Engineer: A glutamate stands out beside the leucines at this site on a bacterial DUF1844 domain-containing protein, the target of a 70-residue minibinder.

The target sequence is MSESSTNKDCATKAQDTDKAAEKNSCQLPEITFSTFILSLASSTLVQLGEVPNPVSGVIEPNPELAKHAIDTLAMLEEKTRKGLDENEKQMLHSLLYELKMKYVCLCDKLNNA

The starting binder, our first baseline, is PSMARQLVNYHRGLLKGAPHLSVPFLSIQIRVLSYWIKKFKDTPEAAEMKELRRQFRAARKAREREDAAQ

Modelled complex:
């Protein structure tokens, strides 16, 4: 790697070429649209009560935060409709469908509780 | 690729950065993988997610040892 990034590489450079990243031992996760929305979806599953809260270890549904997160993902789908590739579109659509169905189920449970 | 394949790829990518990930973050990924493993049971992707979950557990244990040494 001739453009051998100096110390700044793990801290700064990044931006750059795929080859430099391949050799680099700094292994922070790459930020892409897909990784961002999967991160939001993971947090939403906790808020939906489908995944235990990692701090408390128990199921703690929070429907207001779940709805907020789902609305955020839906806004992203709308704003990016023309900018996503087919894999990104399909993944975001499928995630929203899954999360919205779980939200309806959660609200139904809470209404009958 | 399918949503299950994308989930495998996502968690595989996160695992490359595991030394920089906190214990709480690793813990949420372990539990989120368990959710998707059930959703996609009986698929090759679920089998791959089970292996990833094992590796996240190992990474969490290693990180817990580092944190305790501080």
């Amino acid at each position: 790697m001739s453009e051998s990034s100096t110390n700044k590489d793990c801290a700064t450079k990044a931006q750059d070429t795929d080859k430099a990243a391949e050799k680099n031992s700094c292994q922070l996760p790459e930020i892409t649209f897909s990784t961002f929305i999967l991160s939001l979806a993971s947090s939403t599953l906790v808020q939906l009560g489908e995944v235990p809260n990692p701090v408390s270890g128990v199921i703690e549904p929070n429907p207001e935060l779940a709805k907020h997160a789902i609305d955020t993902l839906a806004m992203l789908e709308e704003k990016t409709r023309k900018g996503l590739d087919e894999n990104e579109k399909q993944m975001l659509h499928s995630l929203l469908y899954e999360l919205k169905m779980k939200y309806v189920c959660l609200c139904d449970k809470l209404n009958n509780a | 690729p399918s949503m299950a394949r994308q989930l495998v790829n996502y968690h595989r990518g996160l695992l490359k950065g595991a030394p920089h990930l906190s214990v709480p973050f690793l813990s949420i990924q372990i539990r989120v993988l368990s959710y998707w493993i059930k959703k996609f049971k009986d698929t090759p992707e679920a089998a791959e997610m089970k292996e990833l979950r094992r590796q996240f557990r190992a990474a969490r244990k290693a990180r817990e040892r580092e944190d305790a040494a501080q």

What does that glutamate meet?

Analyst: Target Glu98 forms a hydrogen bond with binder Tyr35 and a salt bridge with binder Lys39. All structures and binding effects here are predictions, as none of these binders has been made or tested.

Engineer: What does arginine in place of Leu14 do in the binder's first helix?

Analyst: Predicted affinity is lower. Leu14 rests against target Pro29, and the mutant has no reliable pose. A charged side chain may be a poor partner for that nonpolar ring.

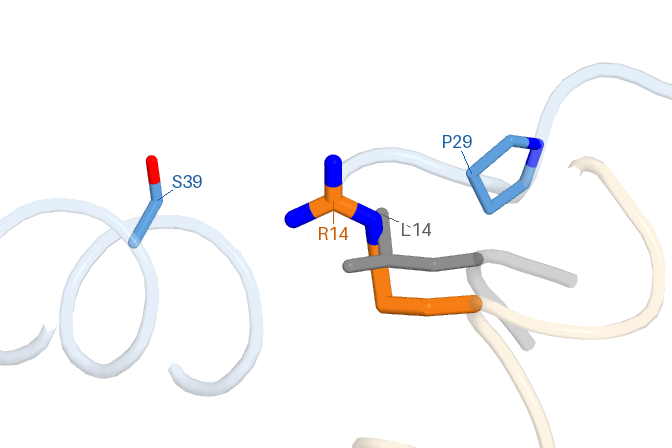
Arginine in place of Leu14, with the old side chain gray, the new one orange, and target Pro29 and Ser39 blue. Throughout, dashed lines are the polar contacts of just the one model drawn; only those that persist from model to model count as bonds in the text.

Engineer: And methionine in place of Val32, in the second helix?

Analyst: That is predicted to be very harmful. Valine fits against target Ser42 and Val51, whereas the mutant cannot be placed with confidence. The space probably suits a compact side chain better than a long one.

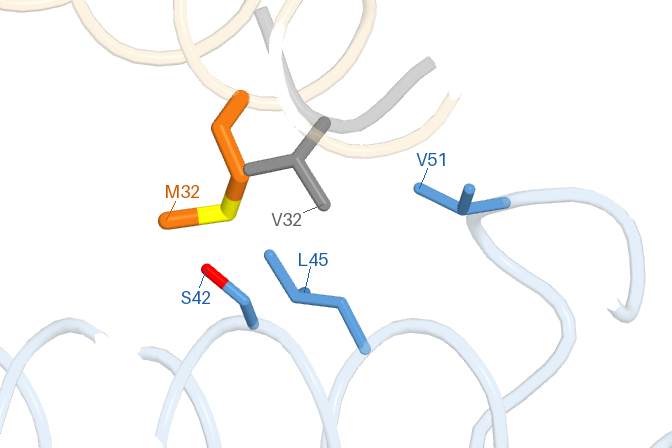
Methionine in place of Val32, with target Ser42, Leu45 and Val51.

Engineer: What about asparagine in place of Pro1, in the opening loop?

Analyst: It is predicted to be harmless, with no gain, so the baseline stays. Proline touches target Asn87, while asparagine finds no steady partner, and binder Tyr35 loses contact with target Val51. Neither contact appears essential.

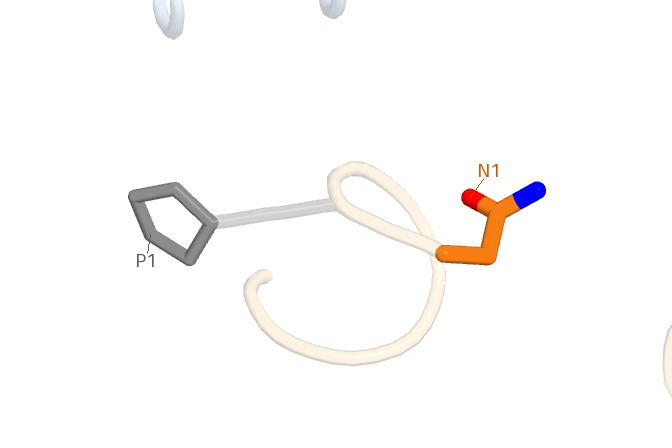
Asparagine in place of Pro1, with the old binder laid onto the new pose and no target residue near enough to draw.

Engineer: How does glycine in place of Leu14 fare?

Analyst: It lowers predicted affinity. Glycine has no side chain to take over leucine's contact with target Pro29, and the pose becomes uncertain. It may also loosen the helix, but lost nonpolar packing would explain both this mutant and the arginine one.

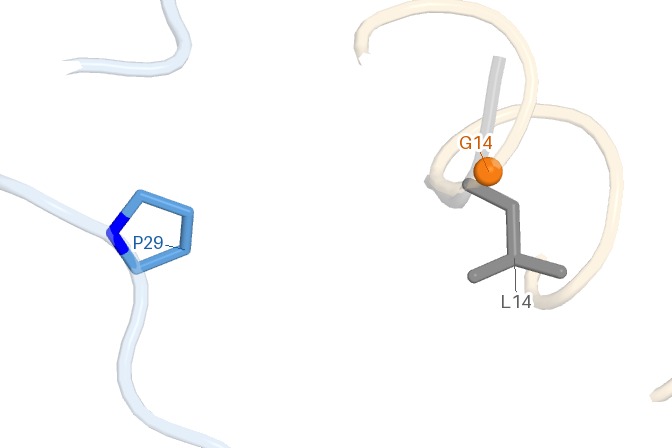
Glycine in place of Leu14, with target Pro29.

Engineer: Phenylalanine in place of Lys16, in the first helix?

Analyst: Predicted affinity is much lower. Lysine only grazes target Gln27, and the mutant has no dependable pose. So faint a contact does not explain so large a loss.

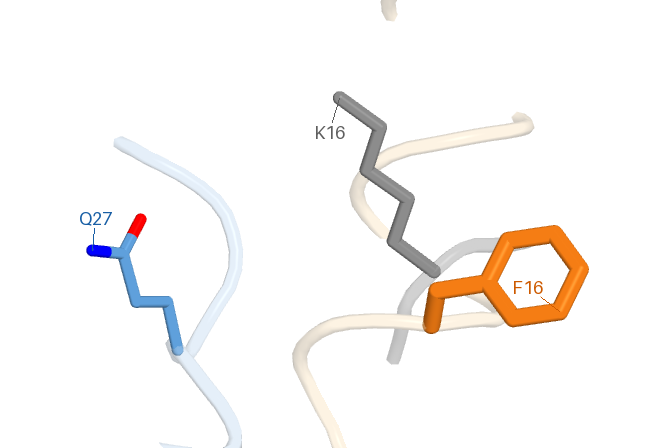
Phenylalanine in place of Lys16, with target Gln27.

Engineer: What happens with valine in place of Pro24, in the second helix?

Analyst: The mutation is predicted to be harmful. Proline brushes target Pro54, and with valine the binder's placement is unclear. The rigid ring may help shape this end of the helix.

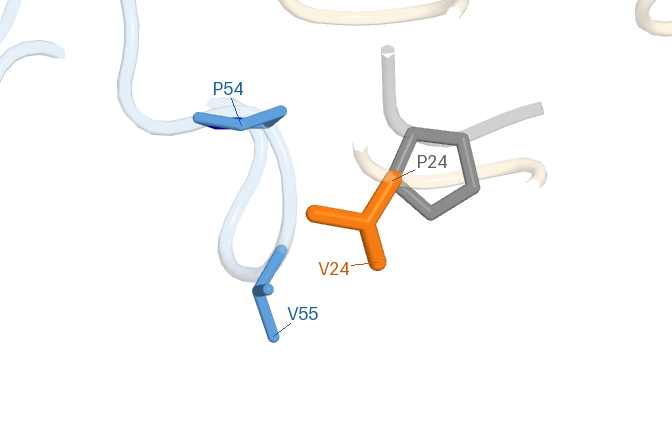
Valine in place of Pro24, with target Pro54 and Val55.

Engineer: Further along that helix, what about isoleucine in place of Trp36?

Analyst: Predicted affinity falls sharply. Tryptophan spans target Leu45 and Leu95, and no convincing complex emerges for the mutant. Isoleucine is also hydrophobic, so the reach of the broad ring probably matters.

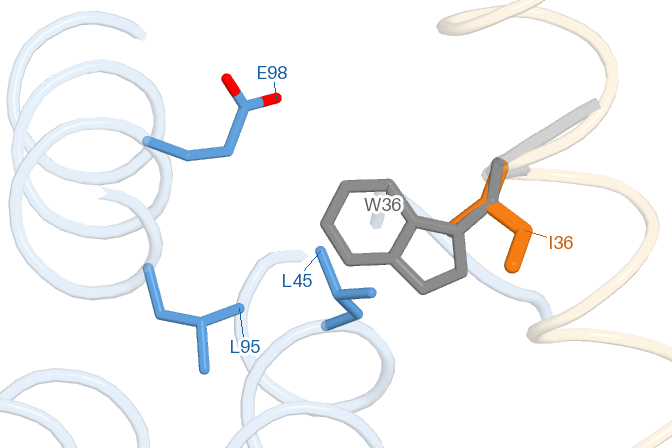
Isoleucine in place of Trp36, laid onto the baseline's pose, with target Leu45, Leu95 and Glu98.

Engineer: And leucine in place of Ile28, in the same helix?

Analyst: Predicted affinity is much higher, and this mutant becomes the baseline. Isoleucine contacts target Val46 and Pro54. Leucine keeps only Pro54, but binder Pro24 now meets target Val55. Moving the side chain's branch away from the backbone may let the helix settle better against that target loop.

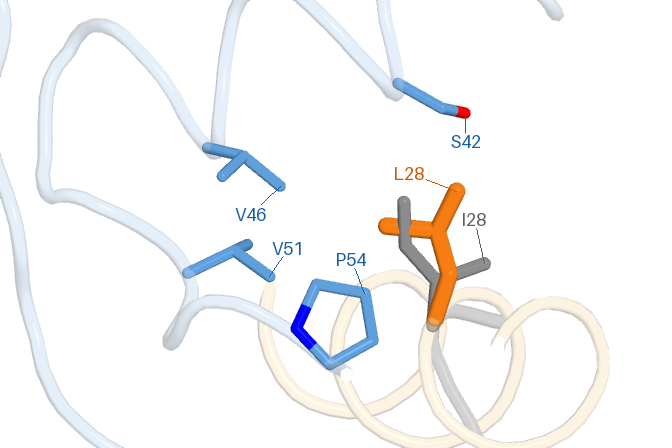
Leucine in place of Ile28, with target Ser42, Val46, Val51 and Pro54.

Engineer: From that baseline, what does arginine in place of Trp36 do?

Analyst: It is predicted to be very harmful. Tryptophan here lies against target Leu45, Leu95 and Glu98, and the mutant has no trustworthy pose. Arginine could in principle pair with the glutamate, but it apparently cannot replace the ring over the leucines.

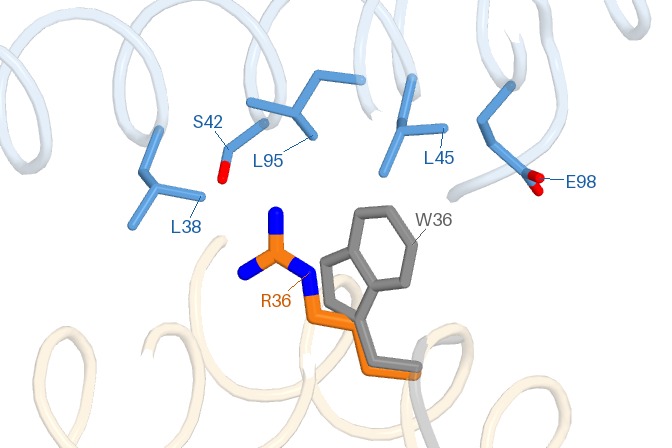
Arginine in place of Trp36, laid onto the baseline's pose, with target Leu38, Ser42, Leu45, Leu95 and Glu98.

Engineer: Methionine in place of Gly13, in the first helix?

Analyst: That gives lower predicted affinity. Glycine skims target Gln27 and Pro29, while methionine leans on target Thr35, and binder Gln6 gains a hydrogen bond to the backbone of target Asn87. These added contacts leave the loss unexplained, and show that touching more of the target need not help.

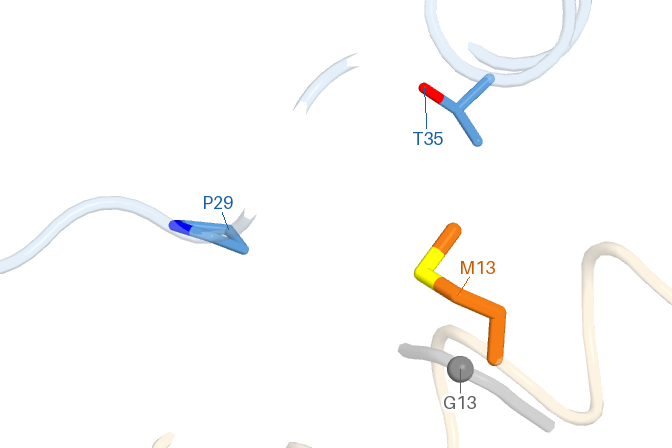
Methionine in place of Gly13, with target Pro29 and Thr35.

Engineer: How about lysine in place of Arg31, in the second helix?

Analyst: Predicted affinity is about the same, so the baseline stands. Both long, positive side chains reach target Pro52. Binder Pro24 loses its contact with target Val55, which suggests that this contact alone does not account for the benefit of Leu28.

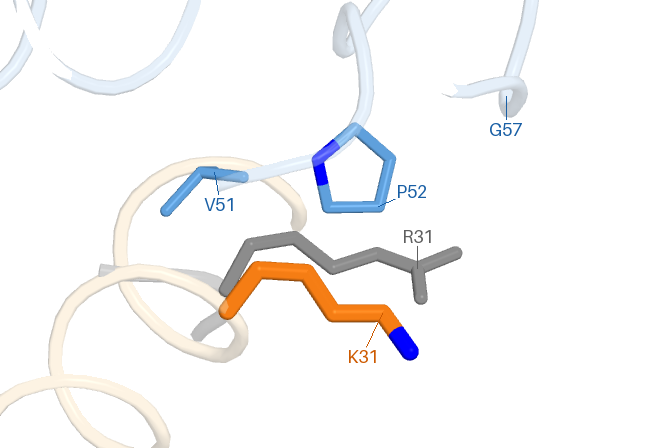
Lysine in place of Arg31, with target Val51, Pro52 and Gly57.

Engineer: And methionine in place of Tyr35, one turn along?

Analyst: The mutant has far lower predicted affinity. Tyrosine nestles among target Leu45, Glu50, Val51 and Lys102 and hydrogen-bonds to Glu98. With methionine the pose is unresolved, plausibly because it supplies neither the ring nor the hydroxyl.

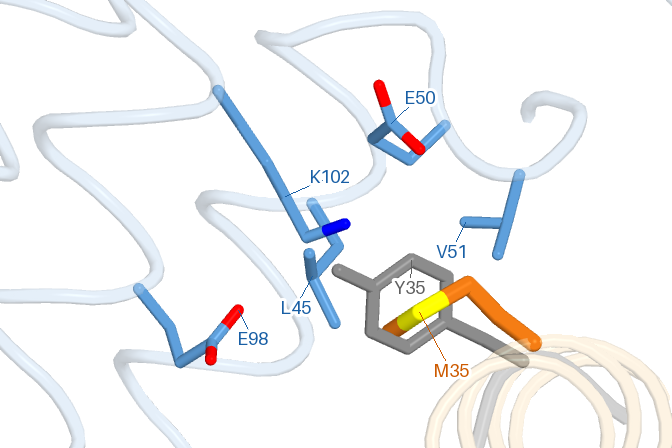
Methionine in place of Tyr35, with target Leu45, Glu50, Val51, Glu98 and Lys102.

Engineer: What comes of isoleucine in place of Leu7, in the first helix?

Analyst: It is predicted to be helpful and joins Leu28 in the baseline. Leucine sits against target Leu38, which isoleucine only just reaches, and binder Pro24 loses contact with target Val55. The contacts offer no clear reason for the gain.

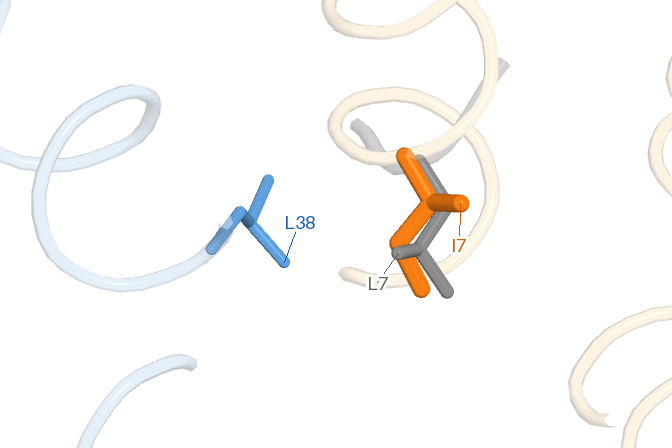
Isoleucine in place of Leu7, with target Leu38.

Engineer: Glycine in place of Arg31?

Analyst: Predicted affinity is higher, so the baseline takes on Gly31 too. Arginine lies against target Val51 and Pro52, while glycine has only a glancing contact with Val51. However, binder Pro24 regains target Val55, and binder Ser27 meets target Pro54. Since lysine makes little difference, the benefit may come from removing a long side chain and making room for the target loop.

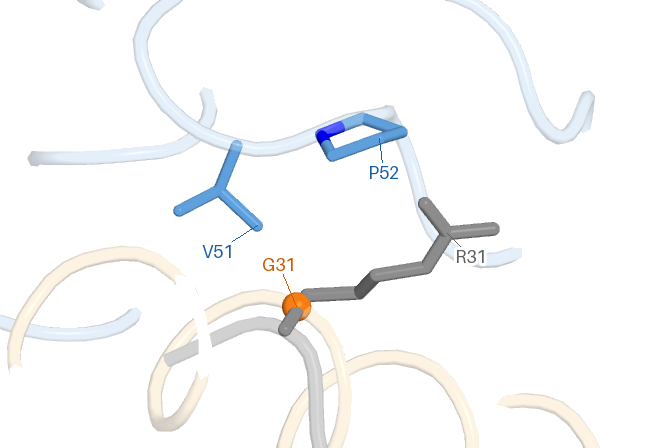
Glycine in place of Arg31, with target Val51 and Pro52.

Engineer: What about arginine in place of Phe25, also in the second helix?

Analyst: It is predicted to be harmless but brings no gain and is not kept. Neither side chain holds a lasting contact with the target, which probably explains why such different chemistry is tolerated.

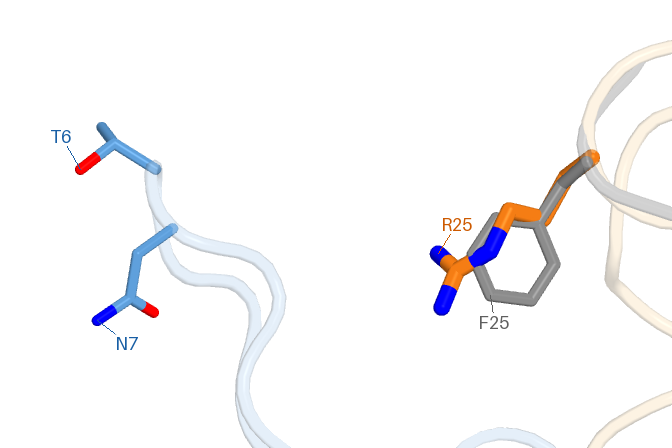
Arginine in place of Phe25, with target Thr6 and Asn7.

Engineer: How does asparagine in place of Leu28 compare?

Analyst: Predicted affinity is lower. Asparagine still touches target Pro54, as leucine does, but binder Pro24 loses target Val55 and binder Ser27 loses target Pro54. A polar amide seems less suited to this nonpolar stretch of loop.

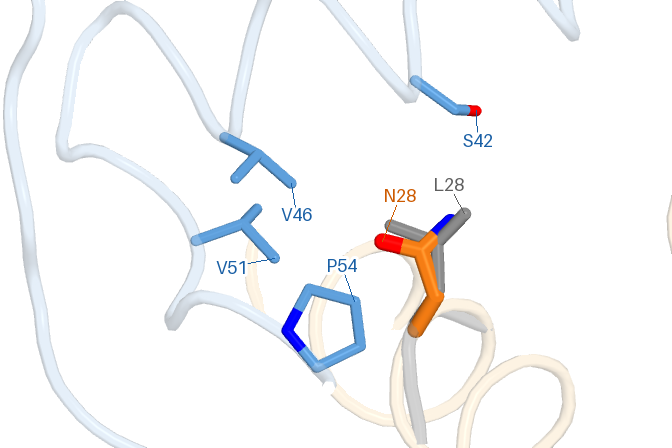
Asparagine in place of Leu28, with target Ser42, Val46, Val51 and Pro54.

Engineer: And tyrosine in place of Pro1?

Analyst: Predicted affinity hardly moves, and proline stays. In this baseline it only brushes target Asn87, whereas tyrosine forms a backbone hydrogen bond to that residue. As with asparagine, the end of the chain seems to matter little.

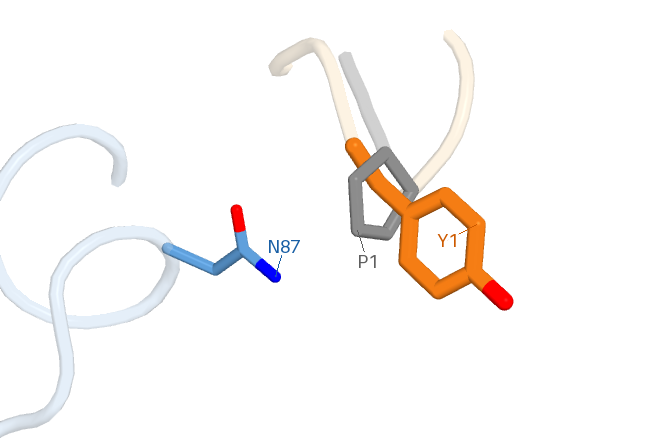
Tyrosine in place of Pro1, with target Asn87.

Engineer: What does leucine in place of Ile7 do, restoring the starting residue?

Analyst: It is predicted to be harmless, without a gain, so Ile7 remains. Leucine makes fuller contact with target Leu38, while binder Gln6 loses a hydrogen bond to target Ser34, and these may offset each other. Isoleucine's earlier advantage does not show with Gly31 present, so that preference is uncertain.

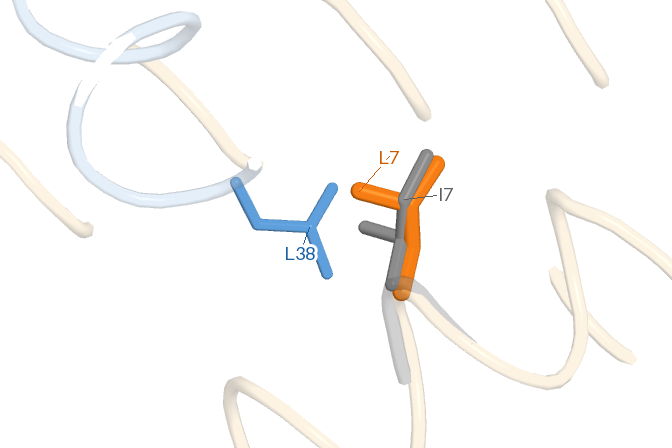
Leucine in place of Ile7, with target Leu38.

Engineer: Which design comes out best overall?

Analyst: The one with isoleucine in place of Leu7, leucine in place of Ile28 and glycine in place of Arg31. Its predicted affinity is much higher than the starting binder's, and its interface is modelled with confidence.

Its sequence is PSMARQIVNYHRGLLKGAPHLSVPFLSLQIGVLSYWIKKFKDTPEAAEMKELRRQFRAARKAREREDAAQ

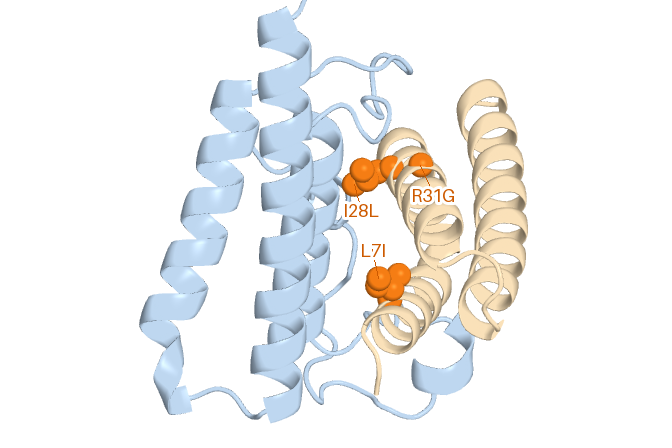
The whole final complex, with the target pale blue, the binder pale orange, and side chains that differ from the start as orange spheres.

Engineer: So what does this target want from a binder?

Analyst: The predictions favor a second helix with compact Val32 against target Ser42 and Val51, the broad ring of Trp36 across target Leu45 and Leu95, and Tyr35 offering both a ring and a hydrogen bond to target Glu98. Every replacement tried at those positions is predicted to be very harmful. Binder Lys39 adds a salt bridge to the same glutamate, though no mutant tests its worth.

Toward the target loop from Val51 to Val55, they favor proline at binder position 24, leucine at 28 and glycine at 31. In the first helix, they favor keeping Gly13, nonpolar Leu14 and Lys16, with isoleucine or leucine at 7. Binder Met3, Gln6, Tyr10 and His20 also contact the target but are never varied, while positions 1 and 25 tolerate the changes tried.

The predictions argue against giving up the aromatic rings at 35 and 36, adding bulk at 13 or 32, and putting polar side chains at 14 or 28. They also caution against judging a position by its contacts alone, since Lys16 scarcely meets the target yet phenylalanine there is predicted to cost a great deal.